Interviewer: The target is a Barstar (barnase inhibitor) domain-containing protein from Actinomycetes.

Target sequence: MDEVIEVLRREFEAEEGSFLLRLRGDLEWDRTAFSRLERAMRTACECSQGSEKLDRWLAEGFYEIATWVPVWTSHPNFPRPTPAAYYEDCTERISDLAGWFFRGWHNYGEGYQWSDV

Starting nanobody, numbered sequentially: QVQLVESGGGLVQPGGSLRLSCAASGFPSRLFGPGYMGWFRQAPGQGLEAVAAINVWRGTTYYADSVKGRFTISRDNSKNTLYLQMNSLRAEDTAVYYCAALYPGIEPLSPDYDYWGQGTLVTVSS

Predicted complex (target, then binder):
């Protein structure tokens, strides 16, 4: 959990190597950085299961990622990753993870195994 | 509402200096601000001309050839303020100067910016 929190903190502050810095500063969808971010978000959801409380900074980060990554990358001139299906799966995944984080549950059922994107 | 408010324009003699400021506010996201901010200008009877731009996240700067070496763009992240330091001013620098923000995008000196200020007049005259 502490390692996951540090990954998310570095990501939400757009530190060097983060998906957010590569996306916004270099206009590049870094697949390795995305996978690292997605796994950290997923683990944070798992670790928060059953909790009645959310840390505000985590909630802000999940909201910002789920809301603004799709908006930011939808610009006609942004070089979205290929194939388009991969990109669409990624944006659906972060939306699903944000929903899980905020609600404490997801629509895929108990015991669902999340594959890598 | 996104607001960009320029200040610092005025009358200056050739060879003089001015510093323009642009106070930015109202962006809807704390983590996702504009990709670029820039300065554009329009002289009387002329089209809009890019002057300088800065990548908000990396700090990389871009300049029109006509101002390289004389103008410097910078940004104070803590105040969300964009600056244009204009040195060695010439009569042909006389224009209304606009602050602009490009939310997502890849062409820092293209006029296709998303948000625009009202402009500030710079007059370079004896």
């Amino acid at each position: 959990m502490d390692e996951v929190i540090e990954v998310l903190r570095r990501e939400f502050e757009a530190e060097e190597g983060s998906f957010l810095l590569r996306l916004r500063g270099d206009l590049e969808w870094d697949r390795t950085a995305f996978s690292r971010l997605e796994r950290a978000m997923r683990t944070a959801c798992e670790c928060s299961q059953g909790s009645e409380k959310l840390d505000r900074w985590l909630a802000e980060g999940f909201y910002e990622i789920a809301t603004w990554v799709p908006v930011w990358t939808s610009h006609p001139n942004f070089p979205r990753p290929t194939p388009a299906a991969y990109y669409e799966d990624c944006t659906e995944r972060i939306s699903d993870l944000a929903g899980w984080f905020f609600r404490g549950w997801h629509n895929y059922g108990e015991g669902y195994q999340w594959s890598d994107v | 509402q996104v607001q960009l408010v320029e200040s610092g324009g005025g009358l200056v003699q050739p060879g003089g200096s001015l510093r323009l400021s642009c106070a930015a506010s109202g962006f809807p996201s704390r983590l996702f601000g504009p990709g670029y901010m820039g300065w554009f200008r329009q002289a009387p009877g002329q089209g809009l001309e890019a002057v300088a731009a800065i990548n908000v996240w990396r700090g990389t700067t871009y300049y029109a050839d006509s101002v390289k070496g004389r103008f410097t763009i910078s940004r104070d992240n803590s105040k969300n303020t964009l600056y244009l330091q204009m040195n060695s001013l010439r009569a042909e620098d006389t224009a209304v100067y606009y602050c602009a923000a490009l939310y997502p995008g890849i062409e820092p000196l293209s006029p296709d910016y998303d948000y625009w200020g009202q402009g500030t007049l710079v007059t370079v005259s004896s």

Designer: All structures and binding changes here come from a model's assessment of each variant's interface, not from measurement.

Interviewer: What does F32->W in the binder's CDR1 do?

Designer: Predicted binding is improved, making this the parent for subsequent variants. Phenylalanine touches target L20, R24, E64, W68, V69 and W72; tryptophan keeps only E64 and W68. However, binder N55 and Y103 gain hydrogen bonds to target R24 while binder L31 loses its own, so the benefit may come from the loops resettling.

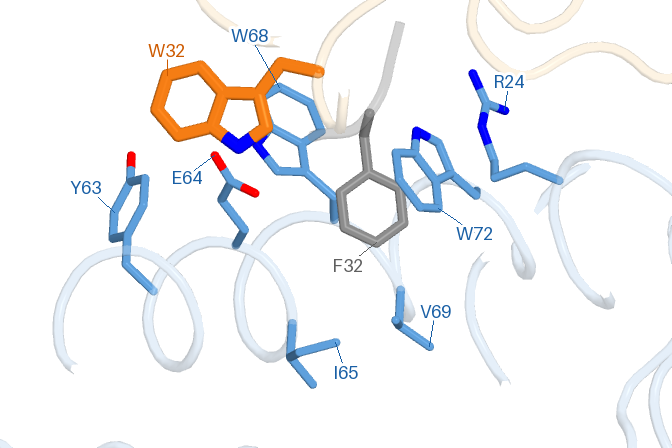
F32->W near target E64, W68 and W72, with the old side chain gray, the new orange and target residues blue. Each close-up shows one of several predicted models, with close polar atoms joined by dashes; some don't hold up in repeat predictions, and the text doesn't count them.

Interviewer: And G35->L, in the same loop?

Designer: It is expected to hurt. Glycine only grazes target R24, whereas leucine reaches G25, L27 and W72. Yet binder G33, N55 and Y103 lose their hydrogen bonds to R24, suggesting that the bulk displaces them.

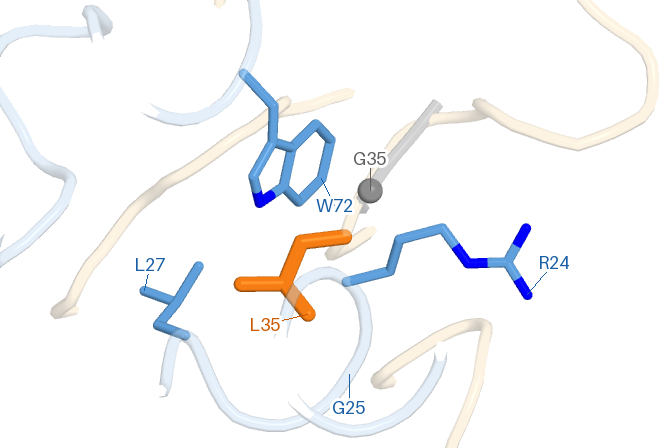
G35->L with target R24, G25, L27 and W72.

Interviewer: What about L31->M in CDR1?

Designer: It underperforms in silico. Methionine keeps leucine's contact with target E64, adding F12 and a backbone hydrogen bond to R24. Binder N55 and Y103 lose their bonds to R24, which may outweigh those gains.

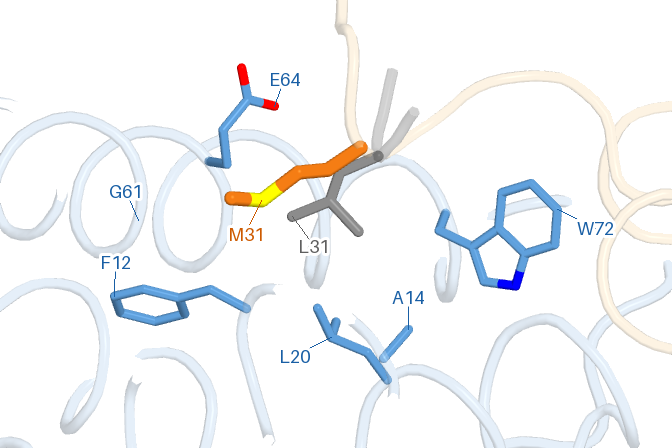
L31->M beside target F12, L20 and E64.

Interviewer: Suppose R30->H, L31->M and G35->L come together?

Designer: The predicted effect is negative. Histidine gives up arginine's salt bridge to target E13, while methionine and leucine make the same contacts as they do separately. Binder N55 and Y103 again lose their bonds to target R24.

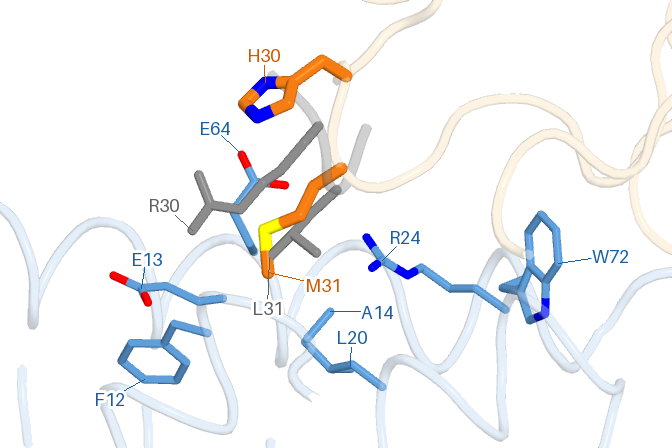
L31->M and R30->H near target F12, E13 and E64.

Interviewer: How does G35->N fare with I106->Y in CDR3?

Designer: That variant is less likely to bind, by the model. Asparagine reaches target W72, and tyrosine trades target F78 for P79 while hydrogen bonding to N77's backbone. The same bonds to target R24 disappear, and either substitution could be responsible.

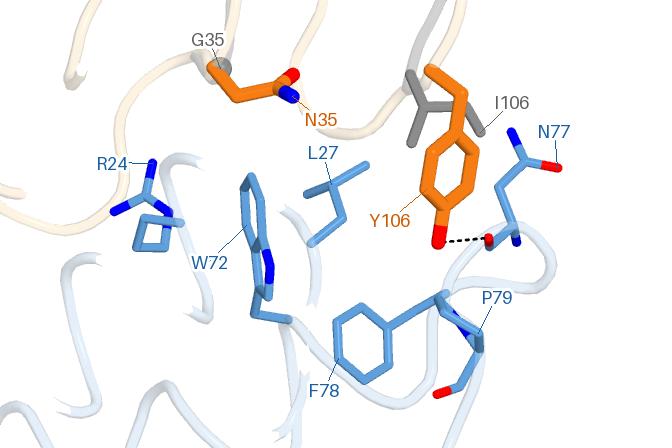
I106->Y and G35->N near target W72, N77 and P79, with the old binder overlaid on the new pose.

Interviewer: And L31->M, G33->S and Y103->F?

Designer: This combination outperforms the parent in silico and replaces it. Methionine adds target F12, and serine preserves glycine's backbone bond to target R24. In CDR3, phenylalanine lies against target R24, W68 and W72, where tyrosine has W68 and a backbone bond to R24. Since methionine alone is unfavorable, its companions probably matter, though neither is isolated here.

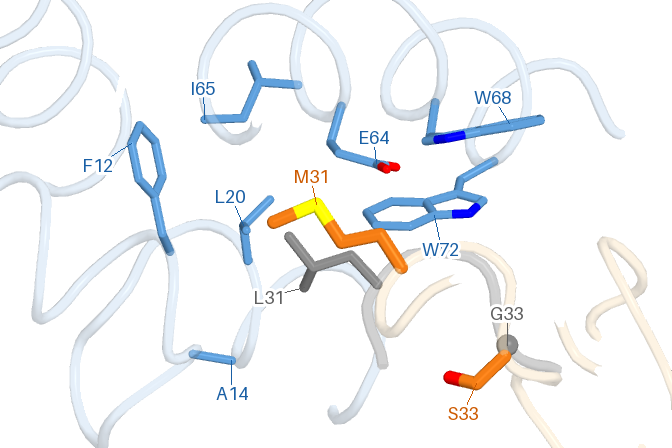
L31->M and G33->S with target F12, E64 and W72.

Interviewer: What happens with R30->H and P104->V?

Designer: The pair is expected to help, and both carry forward. Neither residue at binder position 30 holds a steady contact in this setting. In CDR3, valine rests on target H75, whereas proline rests on W72. Removing proline may relax the loop, but the contacts don't settle the cause.

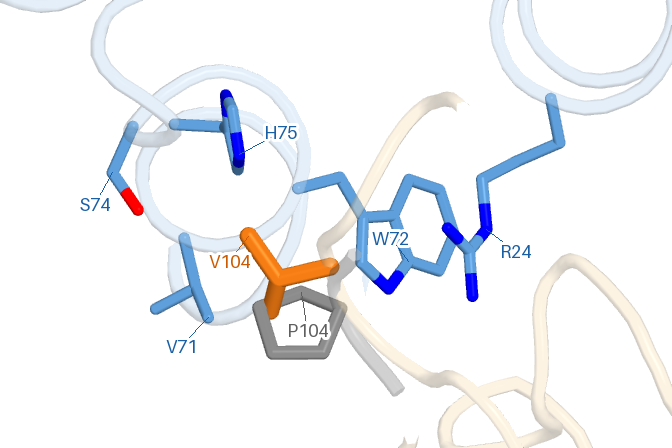
P104->V beside target W72 and H75.

Interviewer: What of N55->G in CDR2, with V104->G?

Designer: Predicted binding is sharply reduced. Binder position 55 loses its hydrogen bond to target R24's backbone and its contact with G25, while position 104 now only brushes target W72 and H75. The glycines may also loosen both loops.

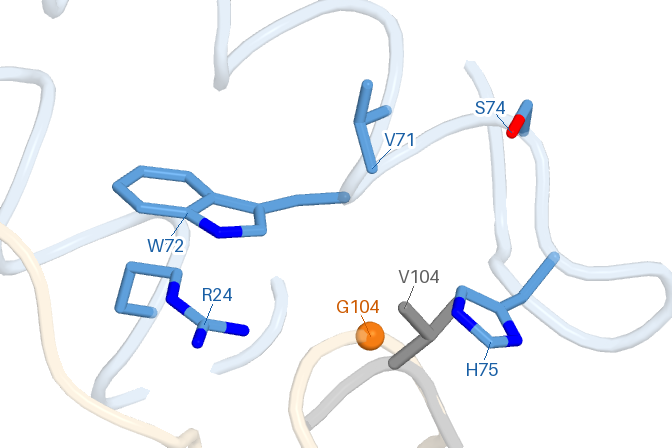
V104->G beside target W72 and H75.

Interviewer: And W57->E in CDR2?

Designer: The predicted effect is strongly negative. Tryptophan covers target A14, R24 and W72; glutamate touches L21 and G25 and forms a salt bridge with R24. Binder N55 and F103 lose their hydrogen bonds to that arginine. Charge pairing apparently cannot replace the broad aromatic surface.

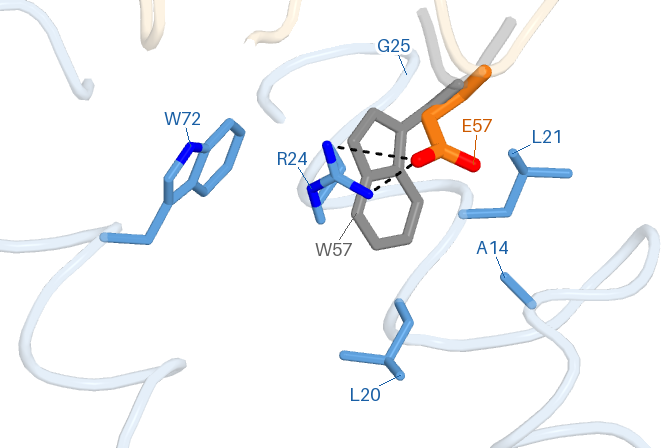
W57->E with target A14, R24 and W72.

Interviewer: How about R58->S, G105->S and I106->K?

Designer: By the model, this variant is far less likely to bind. It has no reliable pose, so its contacts are unknown. In the parent, binder R58 forms salt bridges with target E16 and D26, G105 skims target H75, and I106 nestles against target L27, N77 and F78. Removing those bridges and putting charge on a largely nonpolar patch are both plausible costs.

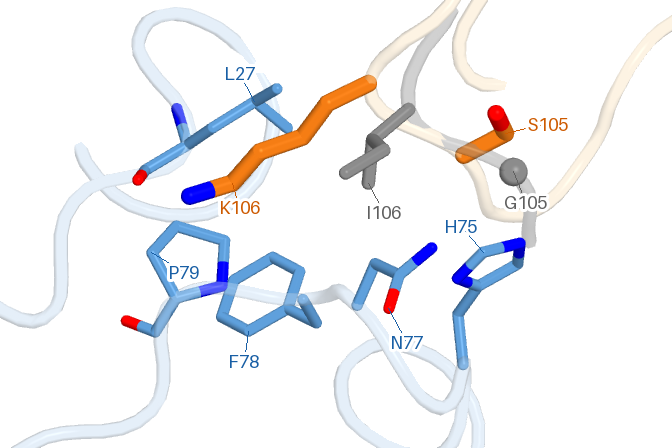
I106->K and G105->S near target L27, H75 and F78, with the variant overlaid on the parent's pose.

Interviewer: What does reverting F103->Y do alone?

Designer: It is expected to hurt considerably. Tyrosine keeps the backbone bond to target R24, hydrogen bonds to W72 and touches H75. But binder N55 loses its bond, and I106 leaves target N77 and F78. The added hydroxyl seems to shift the loops at their neighbors' expense.

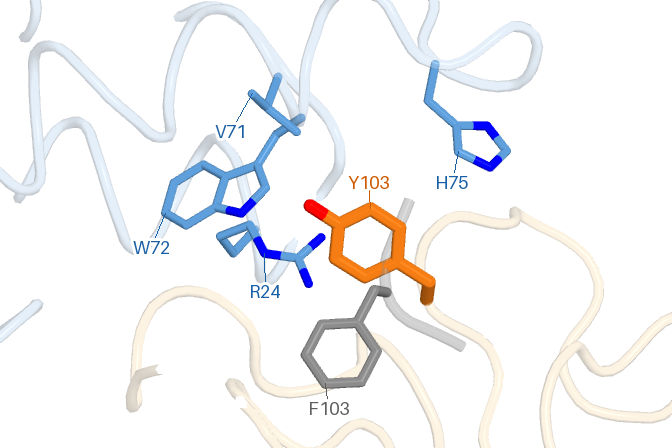
F103->Y with target R24, W72 and H75.

Interviewer: And M31->L, S33->G and I106->Y?

Designer: Together they underperform badly in silico. Leucine gains a backbone bond to target R24 but drops methionine's contacts, which in this parent are L20, E64 and W72. Glycine loses serine's backbone bond to R24, and tyrosine exchanges target N77 and F78 for P79. The blame can't be apportioned.

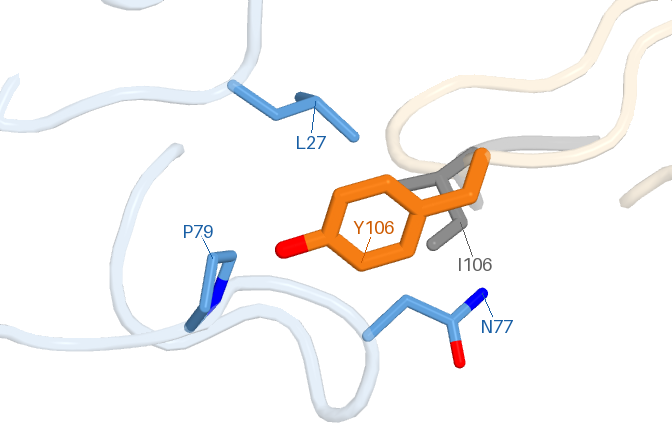
I106->Y near target L27, N77 and P79, with the old binder overlaid on the new pose.

Interviewer: What about G35->L with F103->R?

Designer: Predicted binding is essentially unchanged, so the parent stays. Leucine touches target R24 and L27, while arginine retains the backbone bond to R24 and adds W68. Binder N55 keeps its bond, perhaps explaining why leucine is tolerated here.

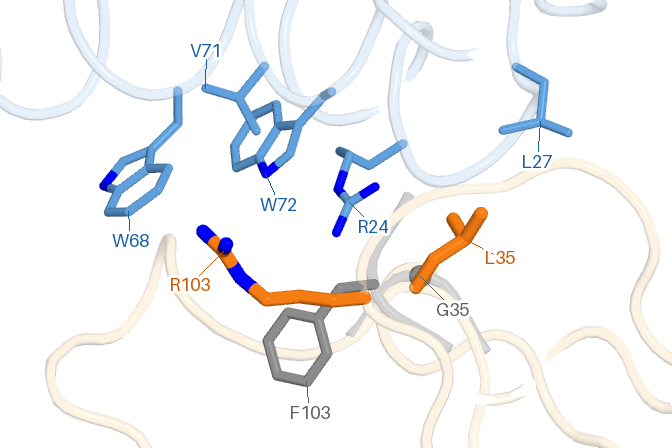
F103->R and G35->L with target R24, L27 and W68.

Interviewer: And V104->I with I106->Y?

Designer: Predicted binding falls steeply. Isoleucine extends beyond target H75 to L27 and N77, while tyrosine again leaves N77 and F78 for P79. Binder N55 loses its bond and W57 loses target W72, suggesting that a bulkier CDR3 disturbs CDR2.

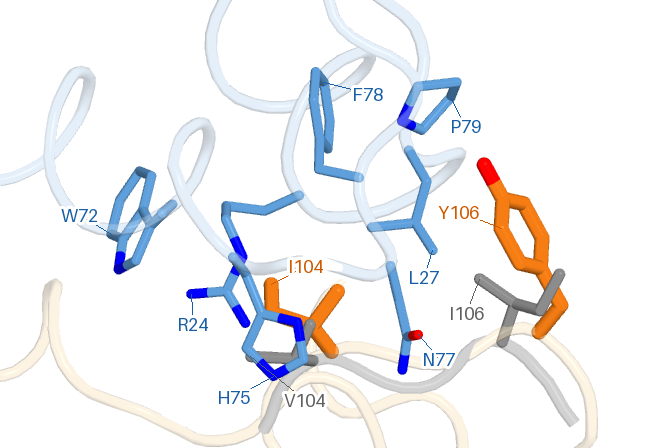
I106->Y and V104->I near target L27, H75 and P79, with the old binder overlaid on the new pose.

Interviewer: How do R58->H, F103->Y and G105->N fare?

Designer: Their predicted effect is heavily negative. Histidine hydrogen bonds to target G25 and D26 but forfeits arginine's salt bridges. Tyrosine adds target W72, and asparagine bonds to target R24's backbone as binder N55 lets go. F103->Y is very costly alone, so the others' share is uncertain.

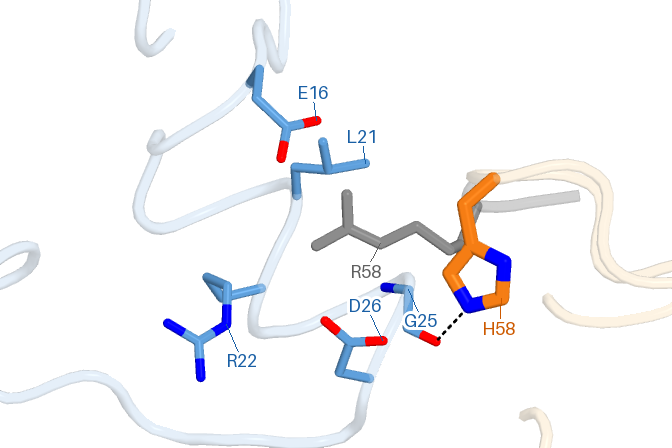
R58->H with target E16, G25 and D26.

Interviewer: Which design comes out best overall?

Designer: The one carrying R30->H, L31->M, F32->W, G33->S, Y103->F and P104->V. It far outperforms the start in silico, with a confidently predicted interface.

Its sequence: QVQLVESGGGLVQPGGSLRLSCAASGFPSHMWSPGYMGWFRQAPGQGLEAVAAINVWRGTTYYADSVKGRFTISRDNSKNTLYLQMNSLRAEDTAVYYCAALFVGIEPLSPDYDYWGQGTLVTVSS

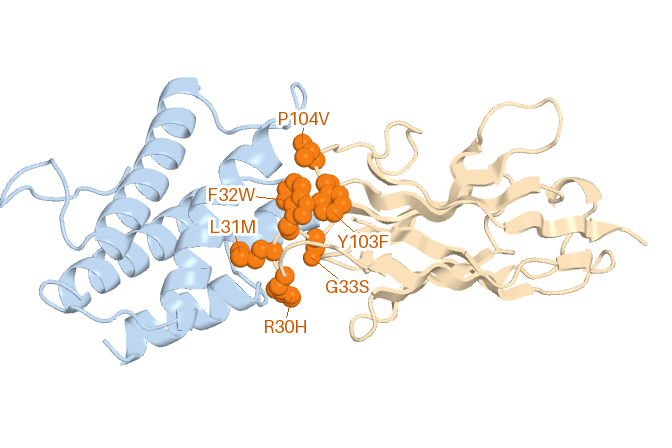
The final complex, with the target pale blue, the binder pale orange and side chains that differ from the start as orange spheres.

Interviewer: So what does this target want from a binder?

Designer: The predictions favor hydrogen bonds around target R24, from binder N55 and the backbones at 33 and 103. Every underperforming variant with a reliable pose loses the N55 bond, though it may simply signal good seating.

They also favor tryptophan at binder 32, against target W68 and V71, and at 57, against target A14, R24 and W72. Position 103 prefers phenylalanine to tyrosine, although arginine is tolerated alongside L35. With less certainty, since the evidence comes from combinations, they favor binder R58 for target E16 and D26, V104 for target H75, and I106 for target L27 and F78. Binder M31 appears suitable alongside S33 and F103.

The predictions argue against glutamate at 57, glycines at 55 and 104 together, tyrosine or lysine at 106, and usually bulk at 35. Extra contacts tend not to pay when they disturb the bonds around target R24.